Target, regulatory protein RecX from an unclassified Oleiphilus: MEESEDKTLVTDLKSKALDLLSRRDHSVHELSEKLRRHAPDVDPRLLDEITTQLIELGYLSEQRYVDMLIRSRSAKGQGPARVRQELQLQRVDSELVSLSFEACDIDWFELARQVRERRFGLDDPGDDQKLRAKQQRFLYSRGFSSDQIHYAMQPSED

Starting design, an 84-residue minibinder: MTPEELFEILVSDENDSADEAEAGLFVIEWAHREGRPDLLRRLAEAIRRDPRKRRAFVAAAREQLDNVDEDFRDQTRAFLDDLA

This is the structural model for those sequences.
Amino acid sequence: MEESEDKTLVTDLKSKALDLLSRRDHSVHELSEKLRRHAPDVDPRLLDEITTQLIELGYLSEQRYVDMLIRSRSAKGQGPARVRQELQLQRVDSELVSLSFEACDIDWFELARQVRERRFGLDDPGDDQKLRAKQQRFLYSRGFSSDQIHYAMQPSED
Amino acid sequence: MTPEELFEILVSDENDSADEAEAGLFVIEWAHREGRPDLLRRLAEAIRRDPRKRRAFVAAAREQLDNVDEDFRDQTRAFLDDLA
Repeated sequence: MEESEDKTLVTDLKSKALDLLSRRDHSVHELSEKLRRHAPDVDPRLLDEITTQLIELGYLSEQRYVDMLIRSRSAKGQGPARVRQELQLQRVDSELVSLSFEACDIDWFELARQVRERRFGLDDPGDDQKLRAKQQRFLYSRGFSSDQIHYAMQPSED
Repeated sequence: MTPEELFEILVSDENDSADEAEAGLFVIEWAHREGRPDLLRRLAEAIRRDPRKRRAFVAAAREQLDNVDEDFRDQTRAFLDDLA
């Protein structure tokens, strides 16, 4: 009786996890929280066993999650500080995050310039200091560093 | 620039918050993350001083809620609904 109920819970949680993972990659933390919301009384050790099995089987990968997030967020015009902040909230290991940023092929300086141009157009704000400051605040809010913002504000040579 | 400096710029009387919905959402998210309801009240007060700016900010910010971190999106929506 109790063994049958435990097998039913495990089957249900694995089914839920695979459904979530079929839609996109997850961090271990995010997946665990979603499973806990699905089954609030679950033993946390059971969640650890399930996520460990999913990692071993290749269904759950924090490396794929980080790579997906970097690509997805940069495509939306978000800079590296926003992406790092989101990864920290998802409790992804900081060394994995750092190595993934080192390995990615995104030119964050050029992205900042493109994001500025898409939002404000190609015209140089020139000496209009209020307009320049607004554009810089926009880029800051998108997660770009001071150096990336400085690069993005430079006039186009072409 | 720091989040605190950006916040002070956005609450100043000379700022047109309608043009900076992106920066506004950033500081709203940051204030929720830091557990700073005092800053949220100050921002709401500043936005409410000019009804035209309030309406424009709420409209623009609502369109961009998907850019807010998922963990703070509901709280941010509630903040905007209270301003509306």

The site is largely helical and rich in basic residues. In the starting design, binder Met1, Leu6, Ile9 and Phe26 cover a patch formed by target Arg137, Tyr140 and Ser141. Around it, binder Asp19, Glu20, Glu22 and Glu29 form salt bridges with target Lys134, Arg137, Arg119 and Arg82, respectively. Binding has not been measured, and every structure and outcome here is a computational prediction. Each mutant is made from the best design so far, the incumbent, and compared with it; mutations are always in the binder.

Glu20Asp scores below the starting design, which remains the incumbent. The loop glutamate lies against target Lys134 and pairs with Arg137, whereas aspartate, one methylene shorter, only grazes target Phe138 and Ser141 in a shifted pose. The shift creates some contacts, including a salt bridge from binder Glu22 to target Arg142, but takes binder Met1 and Leu6 off target Arg137, and Leu6 off Tyr140. Glutamate's reach appears to help seat the binder.

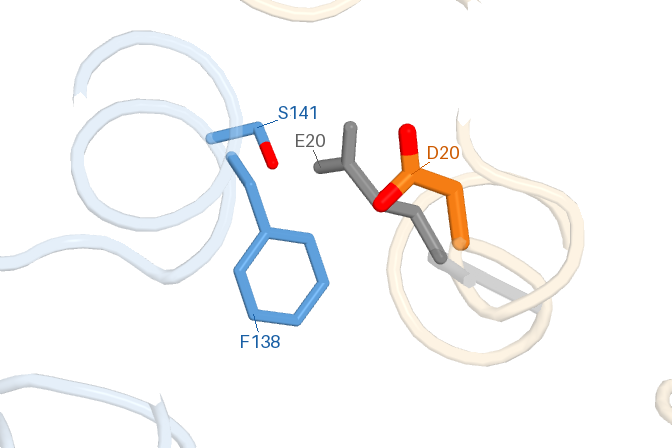
Glu20Asp, with the old binder laid onto the new pose, showing the old side chain in gray, the new one in orange and target Phe138 and Ser141 in blue. Only one of the repeated predictions is pictured each time, with dashes for its possible hydrogen bonds; some don't hold up in repeat predictions, and the text doesn't count them.

With Leu6Arg + Phe26Val, computed binding goes down sharply. Leu6 in helix 1 normally rests on target Arg137 and Tyr140, and Phe26 in helix 2 on Tyr140 and Ser141; the mutant cannot be placed reliably. A positive charge beside Arg137 and the loss of an aromatic ring are both plausible causes, and the pair does not separate them.

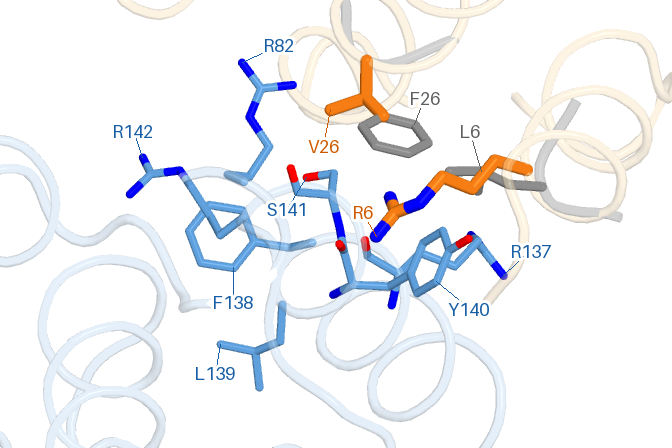
Leu6Arg + Phe26Val laid onto the incumbent's pose, with target Arg82 and the stretch from Arg137 to Arg142.

Thr2Met scores far below the incumbent. Thr2, in the N-terminal loop, only brushes target Tyr140, so its contacts do not explain why the mutant lacks a dependable pose. Threonine often caps the start of a helix, and losing such a cap might unsettle helix 1.

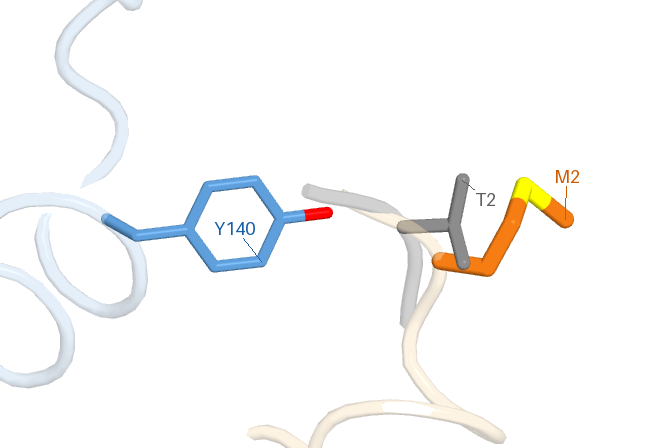
Thr2Met laid onto the incumbent's pose, beside target Tyr140.

Leu6Ala + Glu22Tyr brings computed binding down a long way, and the placement becomes uncertain. Alanine offers little of the surface that Leu6 sets against target Arg137 and Tyr140. Glu22, in helix 2, lies on target Arg119 and Phe138, and tyrosine cannot replace its salt bridge to Arg119. Either loss could be responsible.

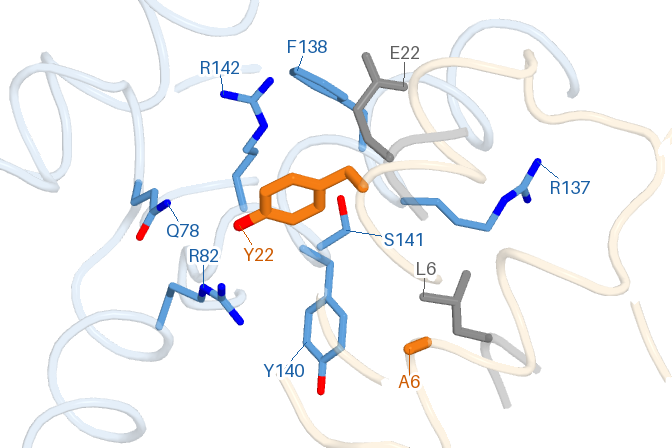
Leu6Ala + Glu22Tyr among target residues including Arg137, Phe138, Tyr140 and Arg142.

Thr2Trp + Val68Glu scores far below the incumbent, with no trustworthy pose. Both original loop residues are peripheral, Thr2 skimming target Tyr140 and Val68 skimming target Arg82, so lost contacts explain little. The result fits a structural role for Thr2, although the added acid at 68 may contribute.

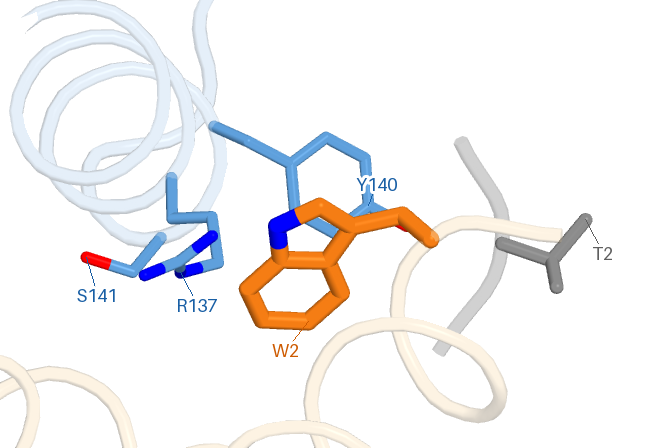
Thr2Trp laid onto the incumbent's pose, with target Arg137, Tyr140 and Ser141.

For Leu6Asp + Phe26Lys, computed binding goes down steeply, and no clear binding mode emerges. Two hydrophobic side chains that meet target Tyr140 become charged. Aspartate could in principle pair with target Arg137, but the patch seems to need nonpolar cover, probably because burying charges there means stripping them of water.

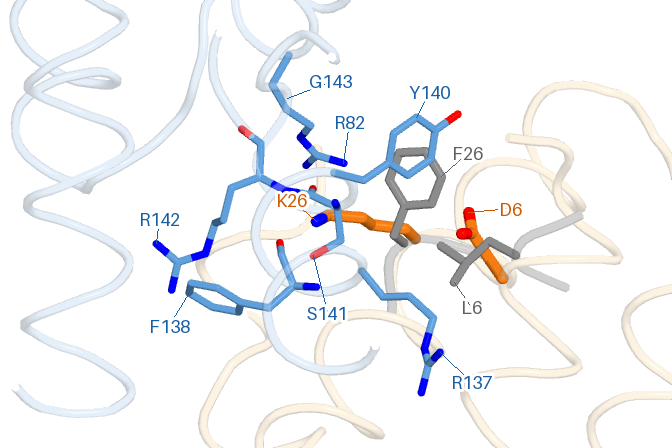
Leu6Asp + Phe26Lys laid onto the incumbent's pose, with target residues including Arg82, Arg137, Tyr140 and Ser141.

Asp71Asn scores far above the starting design and becomes the incumbent. This loop residue makes only glancing contact with target Gln90 before and after, so direct contacts do not account for the gain. The amide keeps aspartate's size while removing a charge next to binder Asp69 and Glu70, which may help this acidic loop settle against the target.

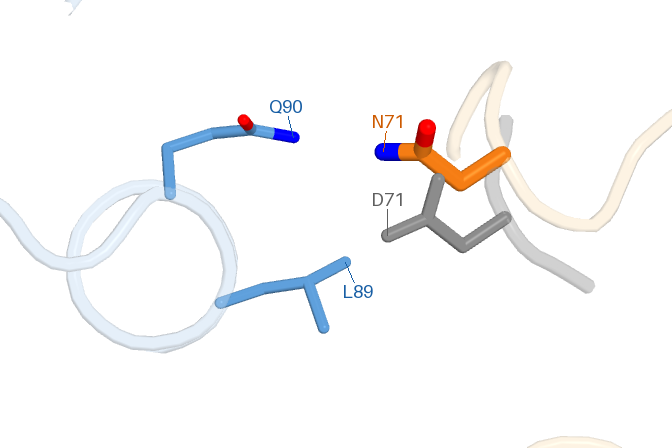
Asp71Asn with target Leu89 and Gln90.

With Arg33Lys, computed binding goes down from that of the new incumbent. Arg33, in helix 2, lies against target Gln85 and hydrogen-bonds to it, while lysine rests on target Leu89 instead. Since the charge is unchanged, the difference probably lies in arginine's longer reach and its hydrogen-bonding guanidinium group.

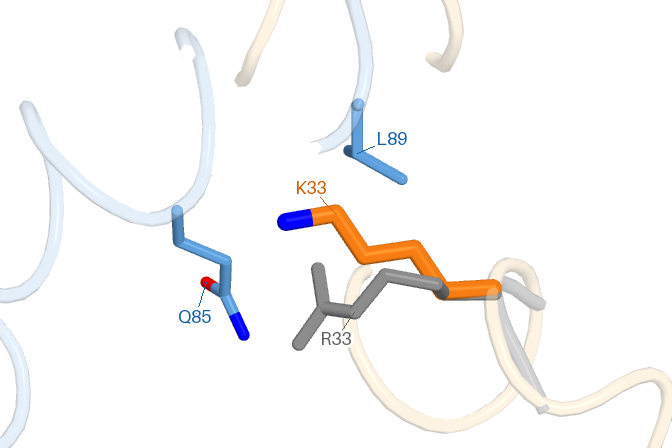
Arg33Lys with target Gln85 and Leu89.

Ala21Pro + Asn67Asp scores above the incumbent, and both mutations are carried forward with Asp71Asn. Residue 67, in helix 4, keeps its backbone hydrogen bonds to target Gln78 and Arg82 and, as aspartate, adds a salt bridge to Arg142. Binder Asp66 also gains a backbone hydrogen bond to target Lys76. Ala21 has no steady contact, and Pro21 just reaches target Arg119. The salt bridge is the most visible explanation, but proline may stiffen the start of helix 2, and neither mutation is tested alone.

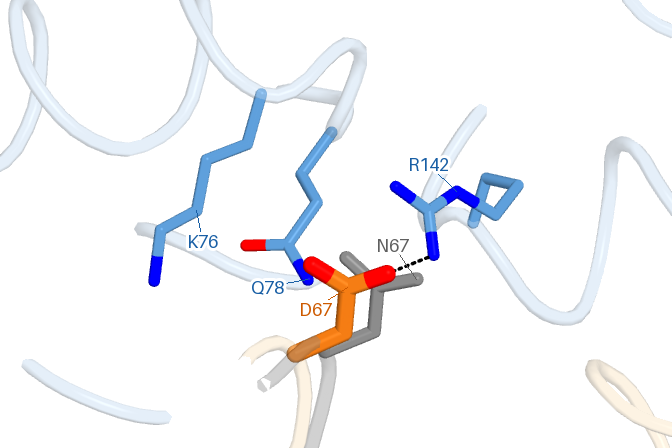
Asn67Asp with target Lys76, Gln78 and Arg142.

Asp16Leu + Asp19Leu sends computed binding far down and leaves the pose unresolved. Both are loop positions. Asp16 has no lasting target contact, but Asp19 makes a salt bridge to target Lys134 and a backbone hydrogen bond to Arg119. Losing that charge pair is a likely cost, and two leucines may also distort a polar loop.

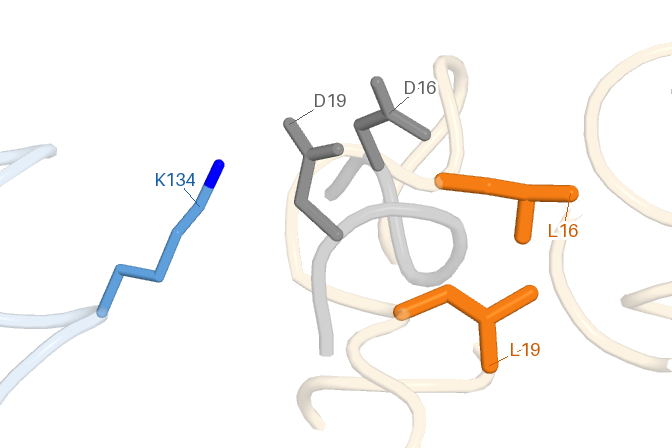
Asp16Leu + Asp19Leu laid onto the incumbent's pose, with target Lys134.

Glu70Arg scores about level with the incumbent and is not kept. The loop glutamate pairs with target Arg24 but sits near Glu30. Arginine forms salt bridges with target Glu30 and Glu86 and a hydrogen bond to Tyr65, yet approaches the target's Arg24 and Arg73. Elsewhere, binder Arg33 comes near target Arg82, while the binder's own Arg73 is no longer close to target Lys76. On this surface of mixed charge, gains and penalties seem to cancel.

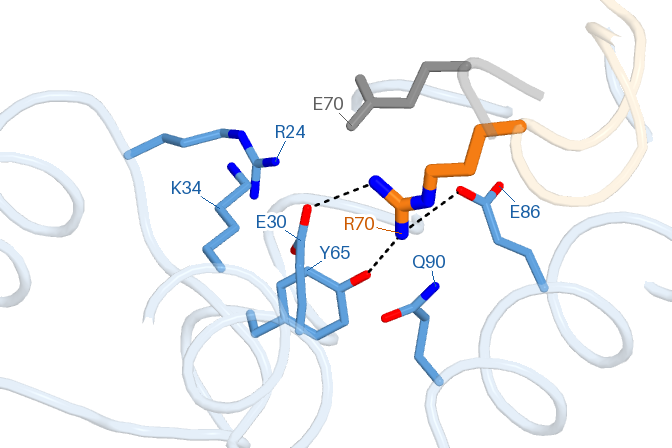
Glu70Arg among target residues including Arg24, Glu30, Tyr65 and Glu86.

Asp69Leu leaves computed binding essentially unchanged, so the incumbent stands. Leucine removes a loop charge close to target Glu86 and nestles against Gln85, Glu86 and Leu89. Binder Asp67 gains a salt bridge to target Lys76 but loses its backbone hydrogen bond to Gln78, and binder Arg33 gives up its packing on target Gln85 and nears Arg82. These rearrangements may offset the new nonpolar contact.

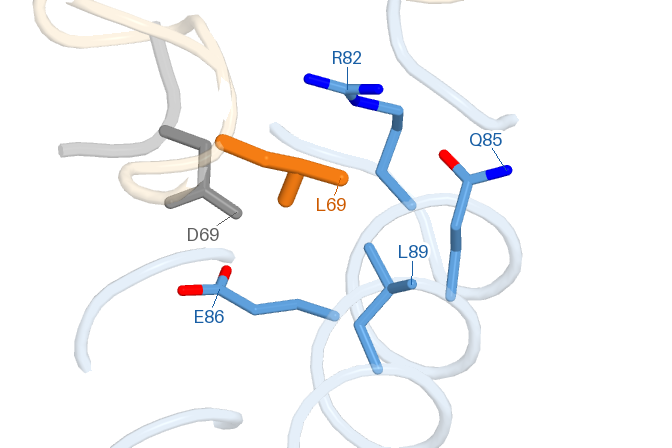
Asp69Leu with target Arg82, Gln85, Glu86 and Leu89.

Asp66Ile + Phe72Trp scores below the incumbent. In helix 4, residue 66 trades its backbone hydrogen bond to target Lys76 for a faint touch, and loop residue 72 loses its slight contact with target Leu89. Backbone hydrogen bonds from binder Asp19 to target Arg119 and from binder Asp67 to target Arg82 also disappear. One or both of the bulkier side chains may disturb how the backbone sits.

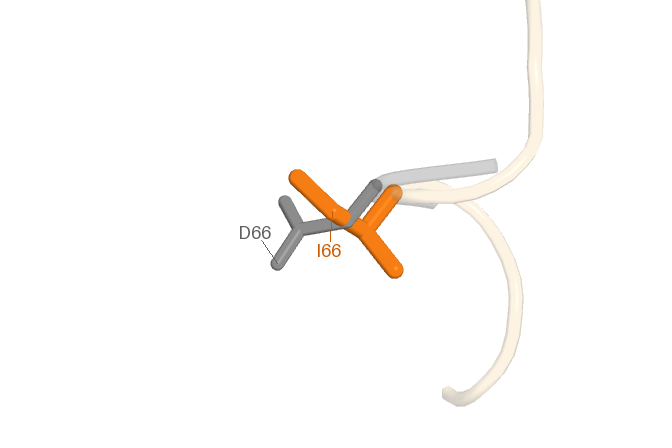
Asp66Ile, with no target residue near enough to be drawn.

When Glu20Asp is made in the current incumbent, computed binding goes down, as it does in the starting design. Here aspartate keeps the salt bridge to target Arg137 but no longer lies against Lys134. Charge alone therefore seems insufficient, since that packing is lost in both backgrounds.

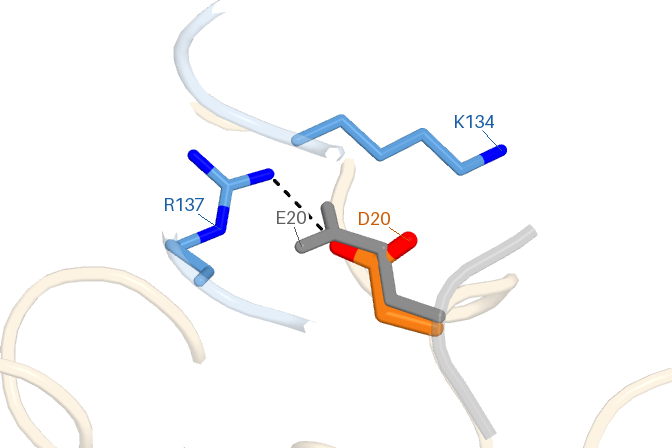
Glu20Asp with target Lys134 and Arg137.

Asp67Thr + Phe72Val scores below the incumbent. Threonine retains the backbone hydrogen bond to target Arg82 but loses the one to Gln78 and the salt bridge to Arg142, while valine lacks Phe72's light contact with target Leu89. Binder Asp19 and Asp66 also lose their backbone hydrogen bonds to the target, and Arg33 its packing on target Gln85. This fits a useful role for the acid at 67, though a contribution from position 72 cannot be excluded.

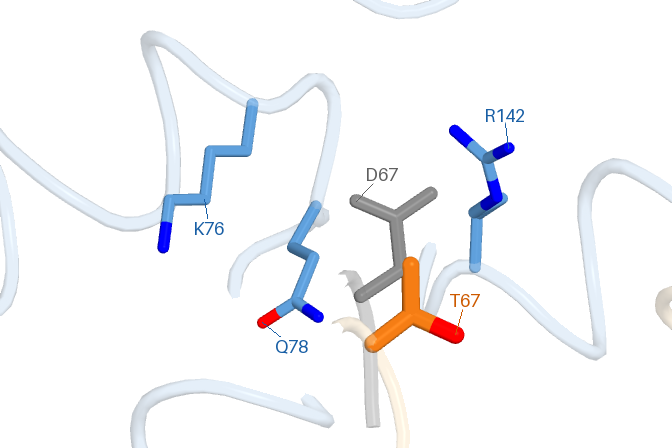
Asp67Thr with target Lys76, Gln78 and Arg142.

The best design of the series carries Ala21Pro + Asn67Asp + Asp71Asn, scores far above the start and has a confidently predicted interface: MTPEELFEILVSDENDSADEPEAGLFVIEWAHREGRPDLLRRLAEAIRRDPRKRRAFVAAAREQLDDVDENFRDQTRAFLDDLA

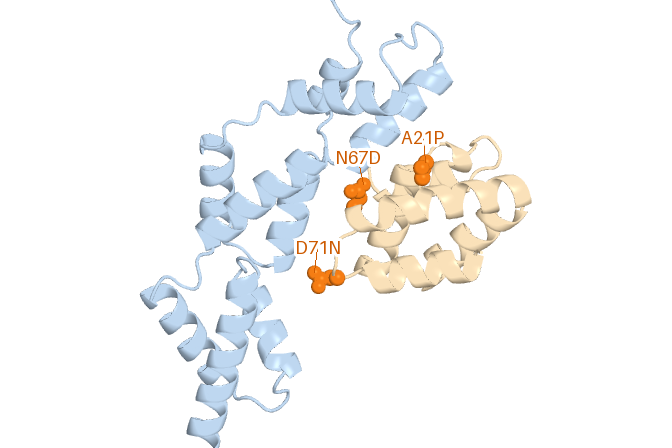
The whole final complex, with the target in pale blue, the binder in pale orange and the side chains that differ from the start as orange spheres.

Against this target, the predictions favor a binder with a nonpolar patch flanked by acids. Binder Met1, Leu6, Ile9 and Phe26 supply hydrophobic cover around target Arg137 and Tyr140. Binder Asp19, Glu20, Glu22, Glu29 and Asp67 meet target Lys134, Arg137, Arg119, Arg82 and Arg142, respectively, while the backbone at binder positions 66 and 67 hydrogen-bonds to target Lys76, Gln78 and Arg82. Single mutations favor threonine over methionine at 2, glutamate over aspartate at 20, arginine over lysine at 33 and, strongly, asparagine over aspartate at 71. Pro21 and Asp67 are favored as a pair.

The changes to avoid, on these predictions, are bulky replacements for Thr2 and shorter side chains at 20 and 33. Paired mutations also argue against small or charged residues at 6 and 26, removal of the acids at 19, 22, 66 and 67, and replacement of Phe72. Leucine at 69 and arginine at 70 are each tolerated, but their extra contacts bring no predicted gain in binding.